# Minibinder variants against Legionella TraF

The target is the Legionella sex pilus assembly protein TraF, of the thiol-disulfide isomerase and thioredoxin group.

Target sequence, possibly a single domain: MRNKLAIFLILGTLFSSSLYADIDNAPLHALAKHQGFFFFFSSSCPHCQRFAPTLKRLSQHYGFSVVAISVDGGFLPSFPDAVMNEGQTKVFQVSVYPSLFLINPKSQVASLVTEGTIDEGELTNRLLKISQIHDKEVPL

Starting minibinder: QNEYAKAELIFFMFSQKLKDLGVDISEFEKLYEKLMKDFDGGEYALKRFAKKMREYFEKKRKEKQ

The predicted pose of the binder on its target:
Amino acid sequence: MRNKLAIFLILGTLFSSSLYADIDNAPLHALAKHQGFFFFFSSSCPHCQRFAPTLKRLSQHYGFSVVAISVDGGFLPSFPDAVMNEGQTKVFQVSVYPSLFLINPKSQVASLVTEGTIDEGELTNRLLKISQIHDKEVPL
Amino acid sequence: QNEYAKAELIFFMFSQKLKDLGVDISEFEKLYEKLMKDFDGGEYALKRFAKKMREYFEKKRKEKQ
């Protein structure tokens, strides 16, 4: 009876970890070496509450750093270290929550990734598209 | 590791805020370079770094008022 629980845990973890980790997203690992996110949120917004775990999982998997910006002074469980909005929403013209930007601090480029909640697959696809634009600039 | 990358993002954030005010960021870039020489990558160092970035911004914002 005790061994049945261990067998299920082993099978479940192997299936989930191997399949997701082995999907070829090498460009996202490369992207995360030099780029990070600005995540604009309101803690009372259901869309933000749903999106935050997705962003946290992807960021931890690839090594993206995240600066989360709270517009209402509250925090989300995934981002307890968020900073307060002190004019950043004006500078980045943020009016929809959540909003996510990919930041290259060396080139000083901000790319809008989403306005509103998207799932992890769509988030991955948008980041891959951004990485392909950068690759087209480099090939010579 | 992570704190170094966050410091770089915070510097970028305040650079954009200063540029939006019309402030030349050459002095701010020198402050960043000075602070990063002593940055040990700890959470306390990151909080102090962020505080110094915000204090510089607030000084410049008040000068523009």

All structures and outcomes here come from computational prediction and scoring of the interface, and none was measured experimentally.

## The polar rim of the first helix

The first design made the edit Lys17→Tyr in the binder's first helix and took a large predicted loss against the start. Lysine had hydrogen-bonded to the backbone of target Glu86 and rested against Gln88. Tyrosine bonded to both backbones and reached target Gly87 and Val91, but contacts elsewhere disappeared: binder Glu8 with target Lys106, binder Leu9 with target Pro105, and binder Asp20 with target Val91. Accommodating the ring may have strained the helix's fit. The start remained the current lead.

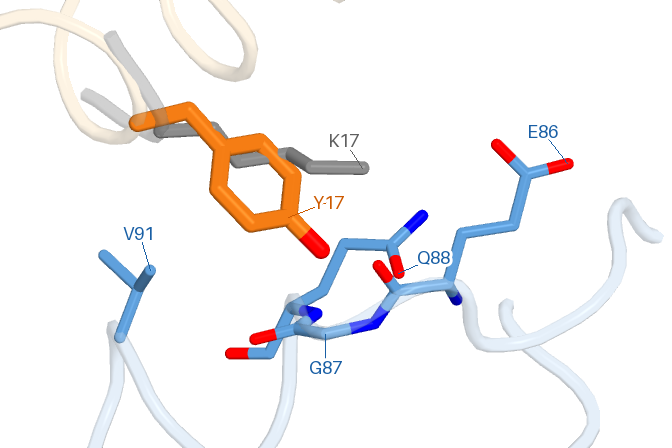
Lys17→Tyr beside target Glu86, Gly87, Gln88 and Val91, with the old side chain gray, the new one orange and target residues blue. Throughout, dashed lines are the polar contacts of just the one model drawn; the description keeps to bonds found in a majority of the models.

Predicted affinity was lower with Asp20→Glu, one turn farther along. Aspartate had lain against target Val91, whereas glutamate found no lasting partner. Since the charge was unchanged, the extra length probably cost that contact.

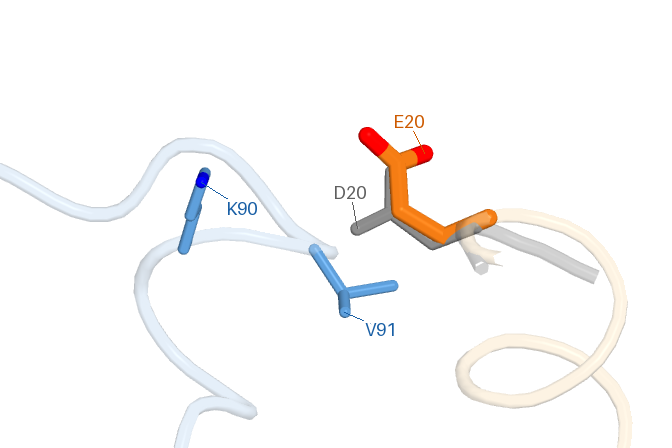
Asp20→Glu with target Lys90 and Val91.

## The hydrophobic center and the Pro105–Lys106 loop

The design with Leu9→Phe + Lys19→Ala was far inferior by the score. Binder Leu9 had nestled among target Gly36, Phe38, Ser65, Val67, Ile103 and Pro105, a largely nonpolar patch centered on the strands, while binder Lys19 had hydrogen-bonded to target Gln108. The variant could not be placed reliably. Crowding of the patch, loss of the bond or both could have contributed.

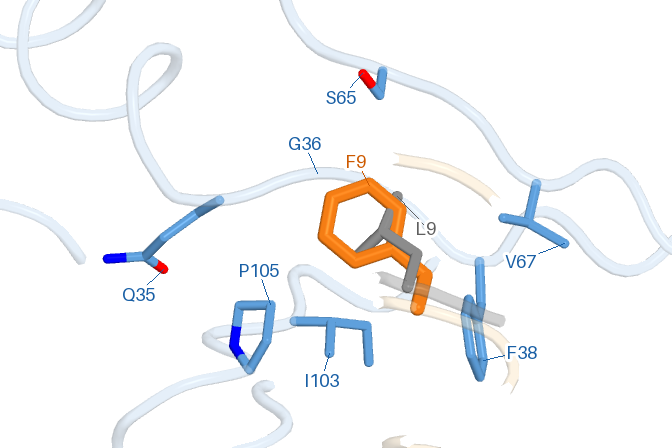
Leu9→Phe among target Gly36, Phe38, Ser65, Val67, Ile103 and Pro105.

Glu8→Ile was expected to reduce affinity sharply. The binder's glutamate had leaned on target Pro105 and formed a salt bridge with Lys106 in the same loop. Isoleucine cannot pair with a charge, which may explain why no dependable binding arrangement emerged.

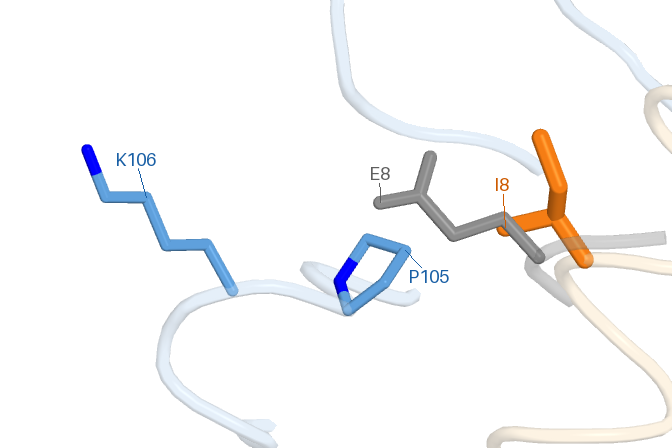
Glu8→Ile next to target Pro105 and Lys106.

Ala5→Ser + Glu8→Leu gave a large predicted loss. Binder Ala5 had only grazed target Ser65, and the new complex was too uncertain to interpret. Leucine, like isoleucine, removed the charge facing target Lys106, a plausible shared cause, although the serine's effect was not separated.

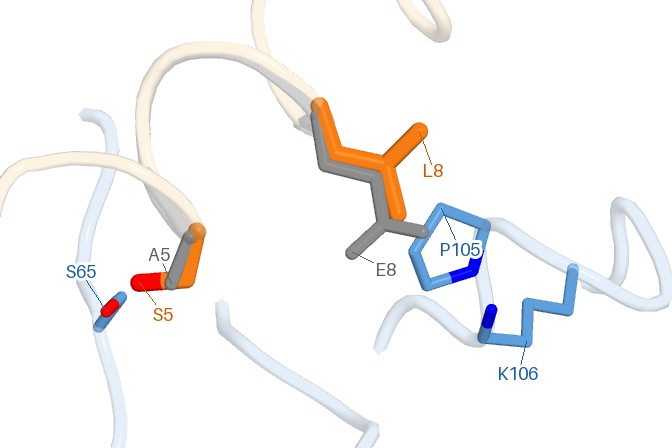
Ala5→Ser + Glu8→Leu, overlaid on the earlier design's pose, with target Ser65, Pro105 and Lys106.

With Phe12→Asp + Lys17→Arg, the design was expected to be a much weaker binder. The ring of binder Phe12 had lain against target Phe38, Phe92, Ile103, Pro105 and Gln108. Burying a carboxylate there would probably be costly, because it must shed water without gaining a compensating charge. Arginine preserved the charge near target Glu86, but with paired edits and no trustworthy placement, its role stayed unknown.

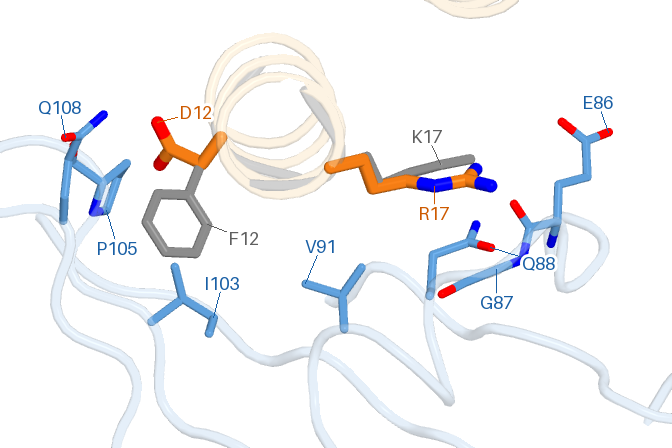
Phe12→Asp + Lys17→Arg, overlaid on the earlier design's pose, with target Glu86, Gln88, Ile103, Pro105 and Gln108.

Leu9→Phe was then tried alone, and predicted affinity was far lower. The binder again had no well-defined position, so this edit was damaging even with its Lys19 intact. The site around target Phe38, Val67 and Ile103 seemed to select for shape as well as hydrophobicity, accepting leucine but not a larger, flat ring.

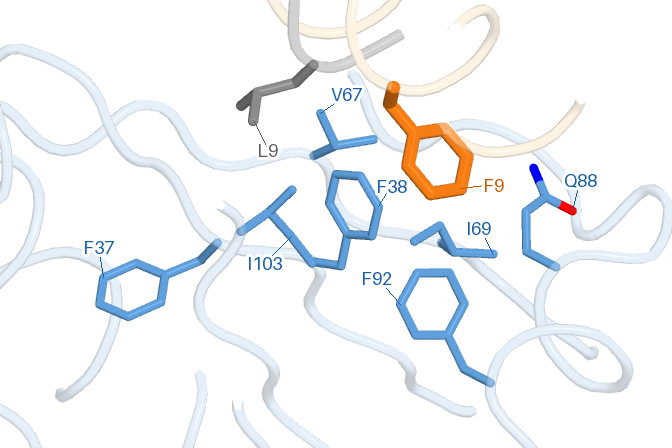
Leu9→Phe with target Phe38, Val67, Ile69, Phe92 and Ile103.

Met13→Gly produced a large predicted loss. Methionine had touched target Phe38 and Gln88, while glycine merely brushed Phe38. The binder shifted, and its Glu58, on the third helix, no longer sat near the like charge of target Glu86. Any relief from that repulsion was apparently outweighed by the lost packing, and perhaps by glycine's tendency to loosen helices.

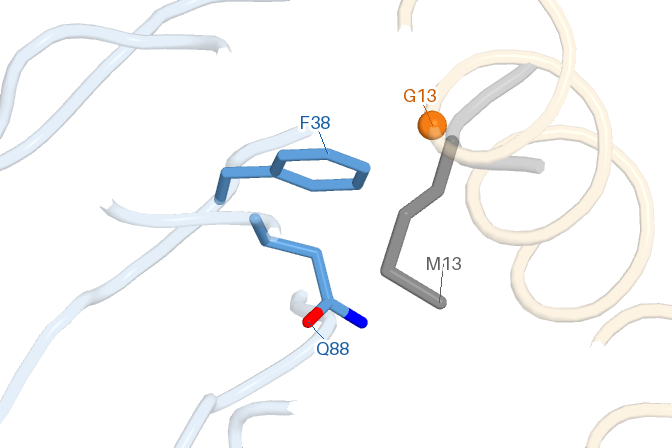
Met13→Gly beside target Phe38 and Gln88.

The Phe12→Leu design was much inferior to the current lead by the score. It adopted a different pose, with the ring's broad contact replaced by glancing ones to target Phe38, Val67 and Gln88. A smaller hydrophobic side chain appeared insufficient to hold the helix in place.

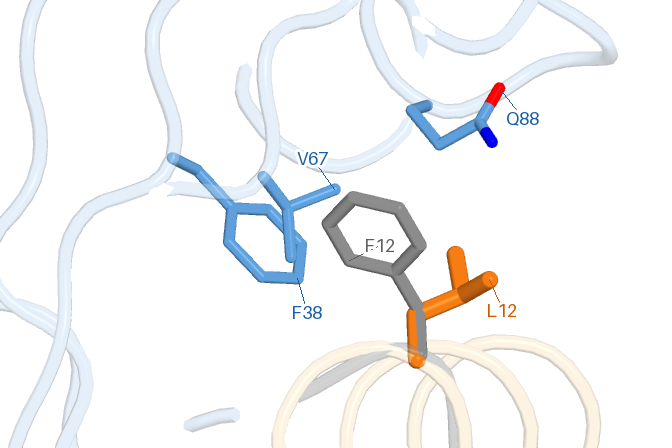
Phe12→Leu, with the old binder overlaid on the new pose, near target Phe38, Val67 and Gln88.

Phe12→Val + Ile25→Arg was expected to reduce affinity greatly. Ile25, in a binder loop, had made no persistent target contact, and the variant's placement was unreliable. Valine probably covered too little of the surface around target Phe38 and Ile103, in keeping with the leucine result, though the arginine may also have mattered.

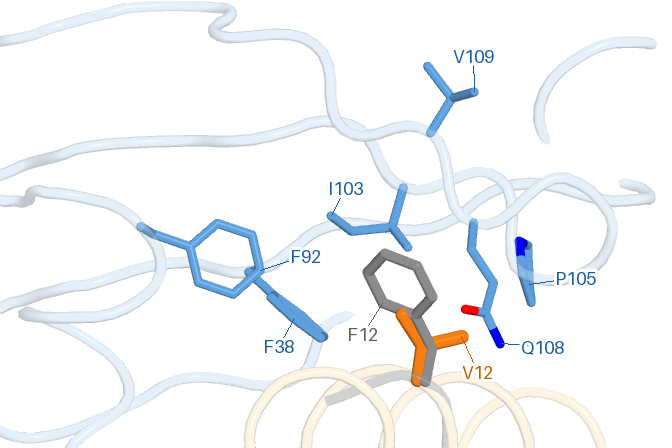
Phe12→Val with target Phe38, Phe92, Ile103, Pro105 and Gln108.

## The flanks of the first helix

Glu3→Tyr + Phe14→Tyr brought a predicted gain. Neither binder position touched the target consistently before or after, so the contacts did not explain the result, and neither edit could be credited alone. This design became the current lead, and both tyrosines were carried forward.

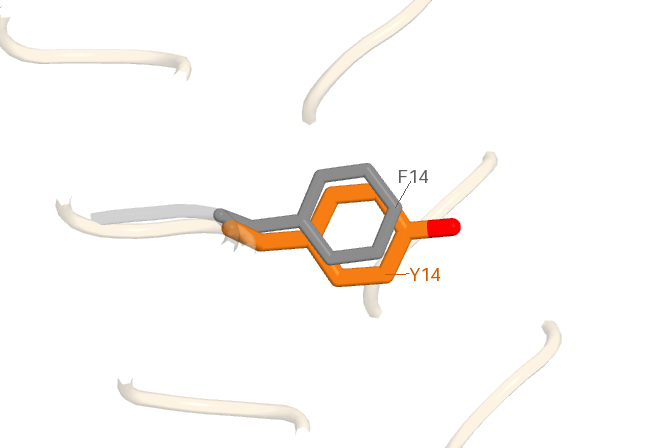
Phe14→Tyr, with no target residue near enough to be drawn.

On that background, Lys6→Tyr + Gln16→Tyr made predicted affinity much lower. Binder Lys6 had formed a salt bridge with Asp81 in a target loop, and binder Gln16 had rested on Phe92 in a target helix. No credible complex was obtained. Losing the charge pair and adding bulk beside target Phe92 were both possible causes.

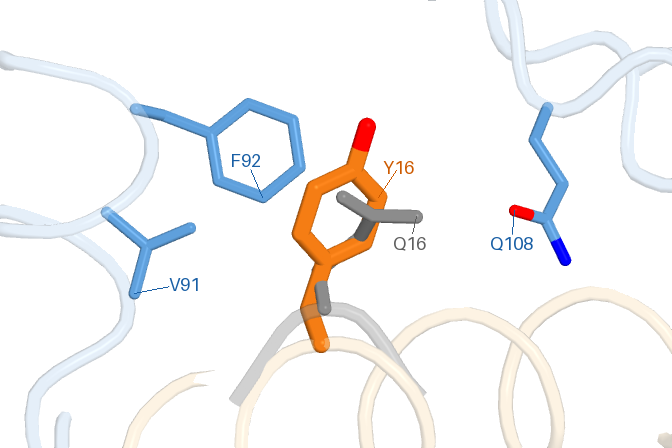
Gln16→Tyr near target Val91, Phe92 and Gln108.

The design carrying Lys6→Glu + Met13→Thr was expected to be a far weaker binder. Its contacts could not be assigned with confidence. Glutamate would turn the attraction to target Asp81 into repulsion, while the short, branched threonine would probably lack methionine's reach to target Phe38 and Gln88. Either could account for the loss.

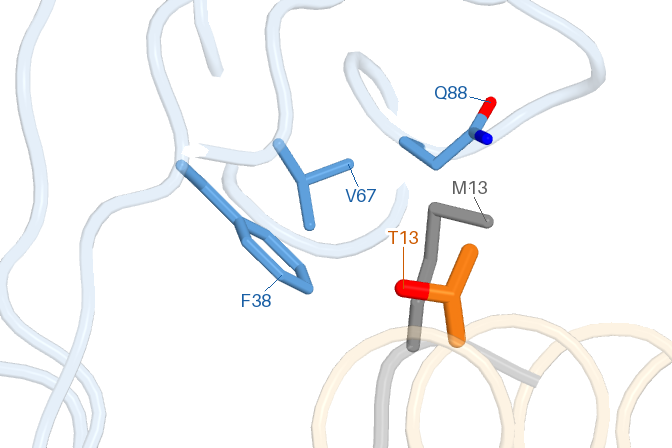
Met13→Thr with target Phe38, Val67 and Gln88.

## Around target Gln88, Val91 and Gln108

Lys17→Glu + Leu46→Lys was inferior by the score. Binder Glu17 stayed against target Gln88 but lost lysine's hydrogen bond to the Glu86 backbone, and it may have been repelled by that acidic residue. Position 46, in the binder's third helix, had no stable target contact in either form, though an effect on the binder's fold remained possible.

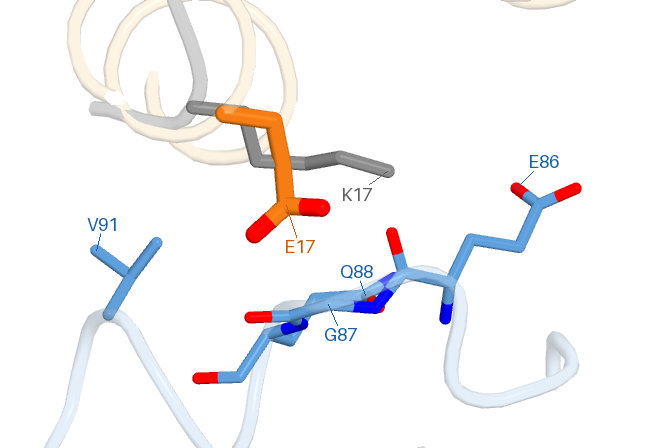
Lys17→Glu beside target Glu86, Gly87, Gln88 and Val91.

For Met13→Phe, the predicted loss was large. Methionine's fit against target Phe38 and Gln88 gave way to an uncertain placement. Together with the glycine result, this suggested a space that needed filling but suited a flexible chain better than a rigid ring.

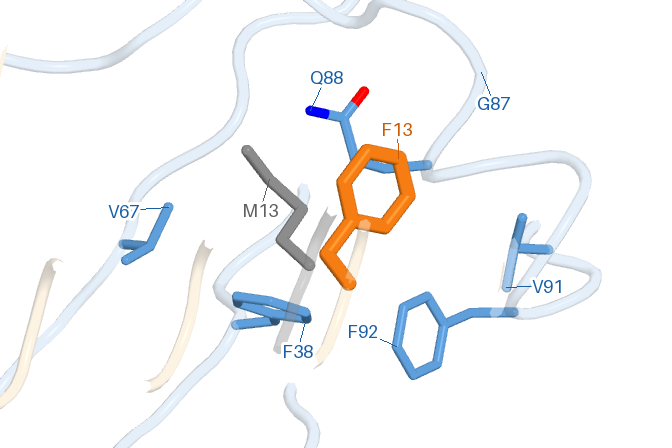
Met13→Phe among target Phe38, Val67, Gln88 and Phe92.

Lys19→Arg left predicted affinity about the same. In the current lead, lysine only skimmed target Gln108, whereas arginine hydrogen-bonded to it. Such a bond may add little when it competes with water. The edit was not kept.

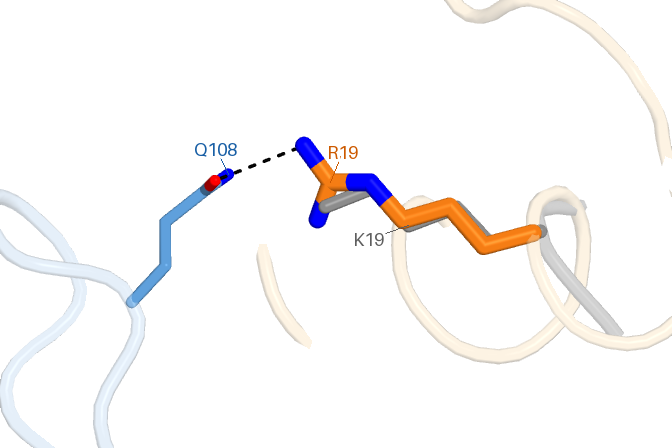
Lys19→Arg with target Gln108.

Met13→Glu + Lys19→Val was expected to reduce affinity substantially. The variant had no reliable binding mode. Binder Lys19 had made only faint contact with target Gln108, so placing a charge against target Phe38 seemed the likelier problem, but the two edits were not tested separately.

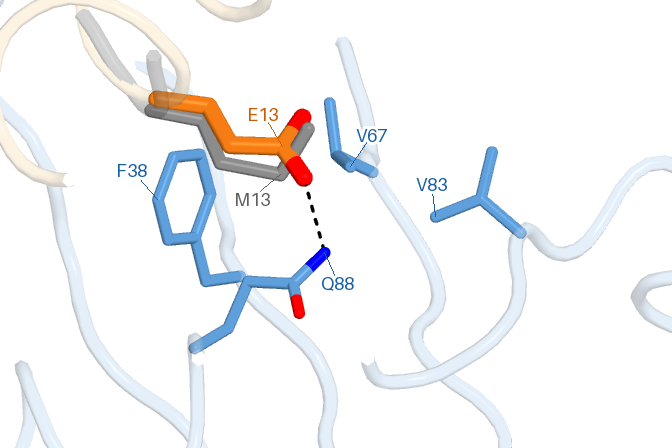
Met13→Glu near target Phe38, Val67, Val83 and Gln88.

Lys17→Met was expected to enhance affinity. Methionine gave up the backbone hydrogen bond and settled against target Glu86 and Gln88. Binder Met13 now reached target Ile69, and target Glu86 gained a hydrogen bond from binder Tyr14 and contact with binder Arg54, although binder Phe12 lost touch with target Phe92. A slender, uncharged chain may have let this region seat better than a charged or aromatic one did. The design became the current lead.

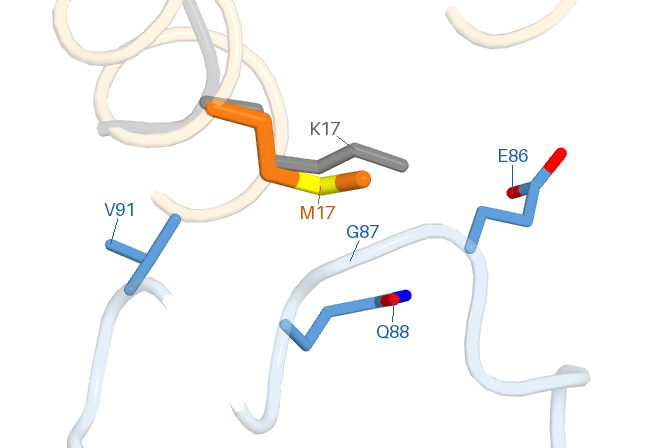
Lys17→Met beside target Glu86, Gly87, Gln88 and Val91.

With Asp20→Trp, the score was essentially unchanged. Aspartate in the current lead formed a salt bridge with target Lys90 and touched Val91. Tryptophan kept only the Val91 contact, and a backbone hydrogen bond from binder Asn2 to target Ser65 also vanished. Contact with target Val91, which glutamate had lost, may have mattered more here than charge. Aspartate was retained.

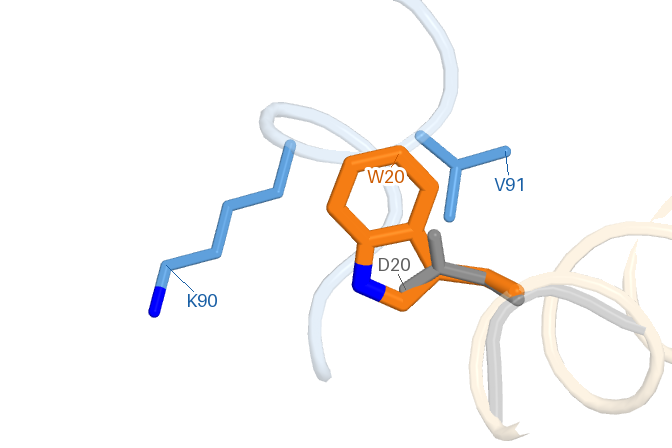
Asp20→Trp with target Lys90 and Val91.

## The interface as a whole

The best design overall carried Glu3→Tyr + Phe14→Tyr + Lys17→Met. It was far superior to the start by the score, and its interface was predicted with confidence.

Final sequence: QNYYAKAELIFFMYSQMLKDLGVDISEFEKLYEKLMKDFDGGEYALKRFAKKMREYFEKKRKEKQ

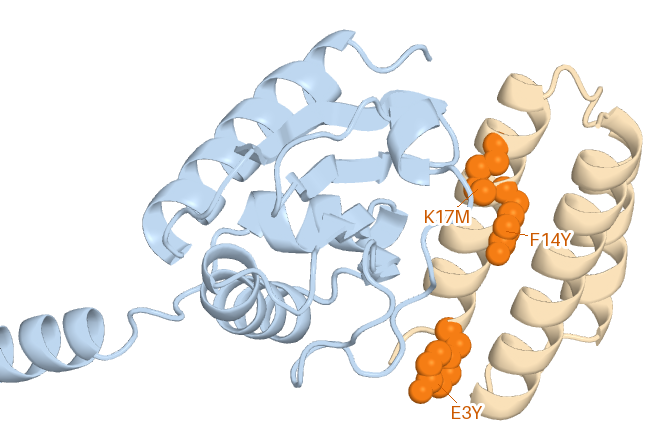
The final complex, with the target pale blue, the binder pale orange and the side chains that differ from the start as orange spheres.

The predictions favored a first helix that laid Leu9, Phe12 and Met13 over the target's nonpolar surface around Phe38. Each position had its own preferred shape: a medium aliphatic chain at 9, an aromatic ring at 12 and a long, flexible hydrophobic chain at 13. Methionine was also favored at binder position 17, against target Glu86 and Gln88.

Around that center, the predictions supported an acid at binder position 8 for target Lys106 and, less certainly because it was only changed in paired edits, a base at binder position 6 for target Asp81. Binder Tyr3 and Tyr14 were favored as a pair, and binder Gln16 remained against target Phe92. The binder tolerated arginine at 19 and tryptophan at 20.

The binder changes that the predictions disfavored were phenylalanine at 9 or 13, tyrosine at 17, smaller side chains at 12 or 13, a nonpolar replacement for Glu8, and glutamate at 20. Designs that put an acid into the hydrophobic center also fared poorly, though each carried a second edit.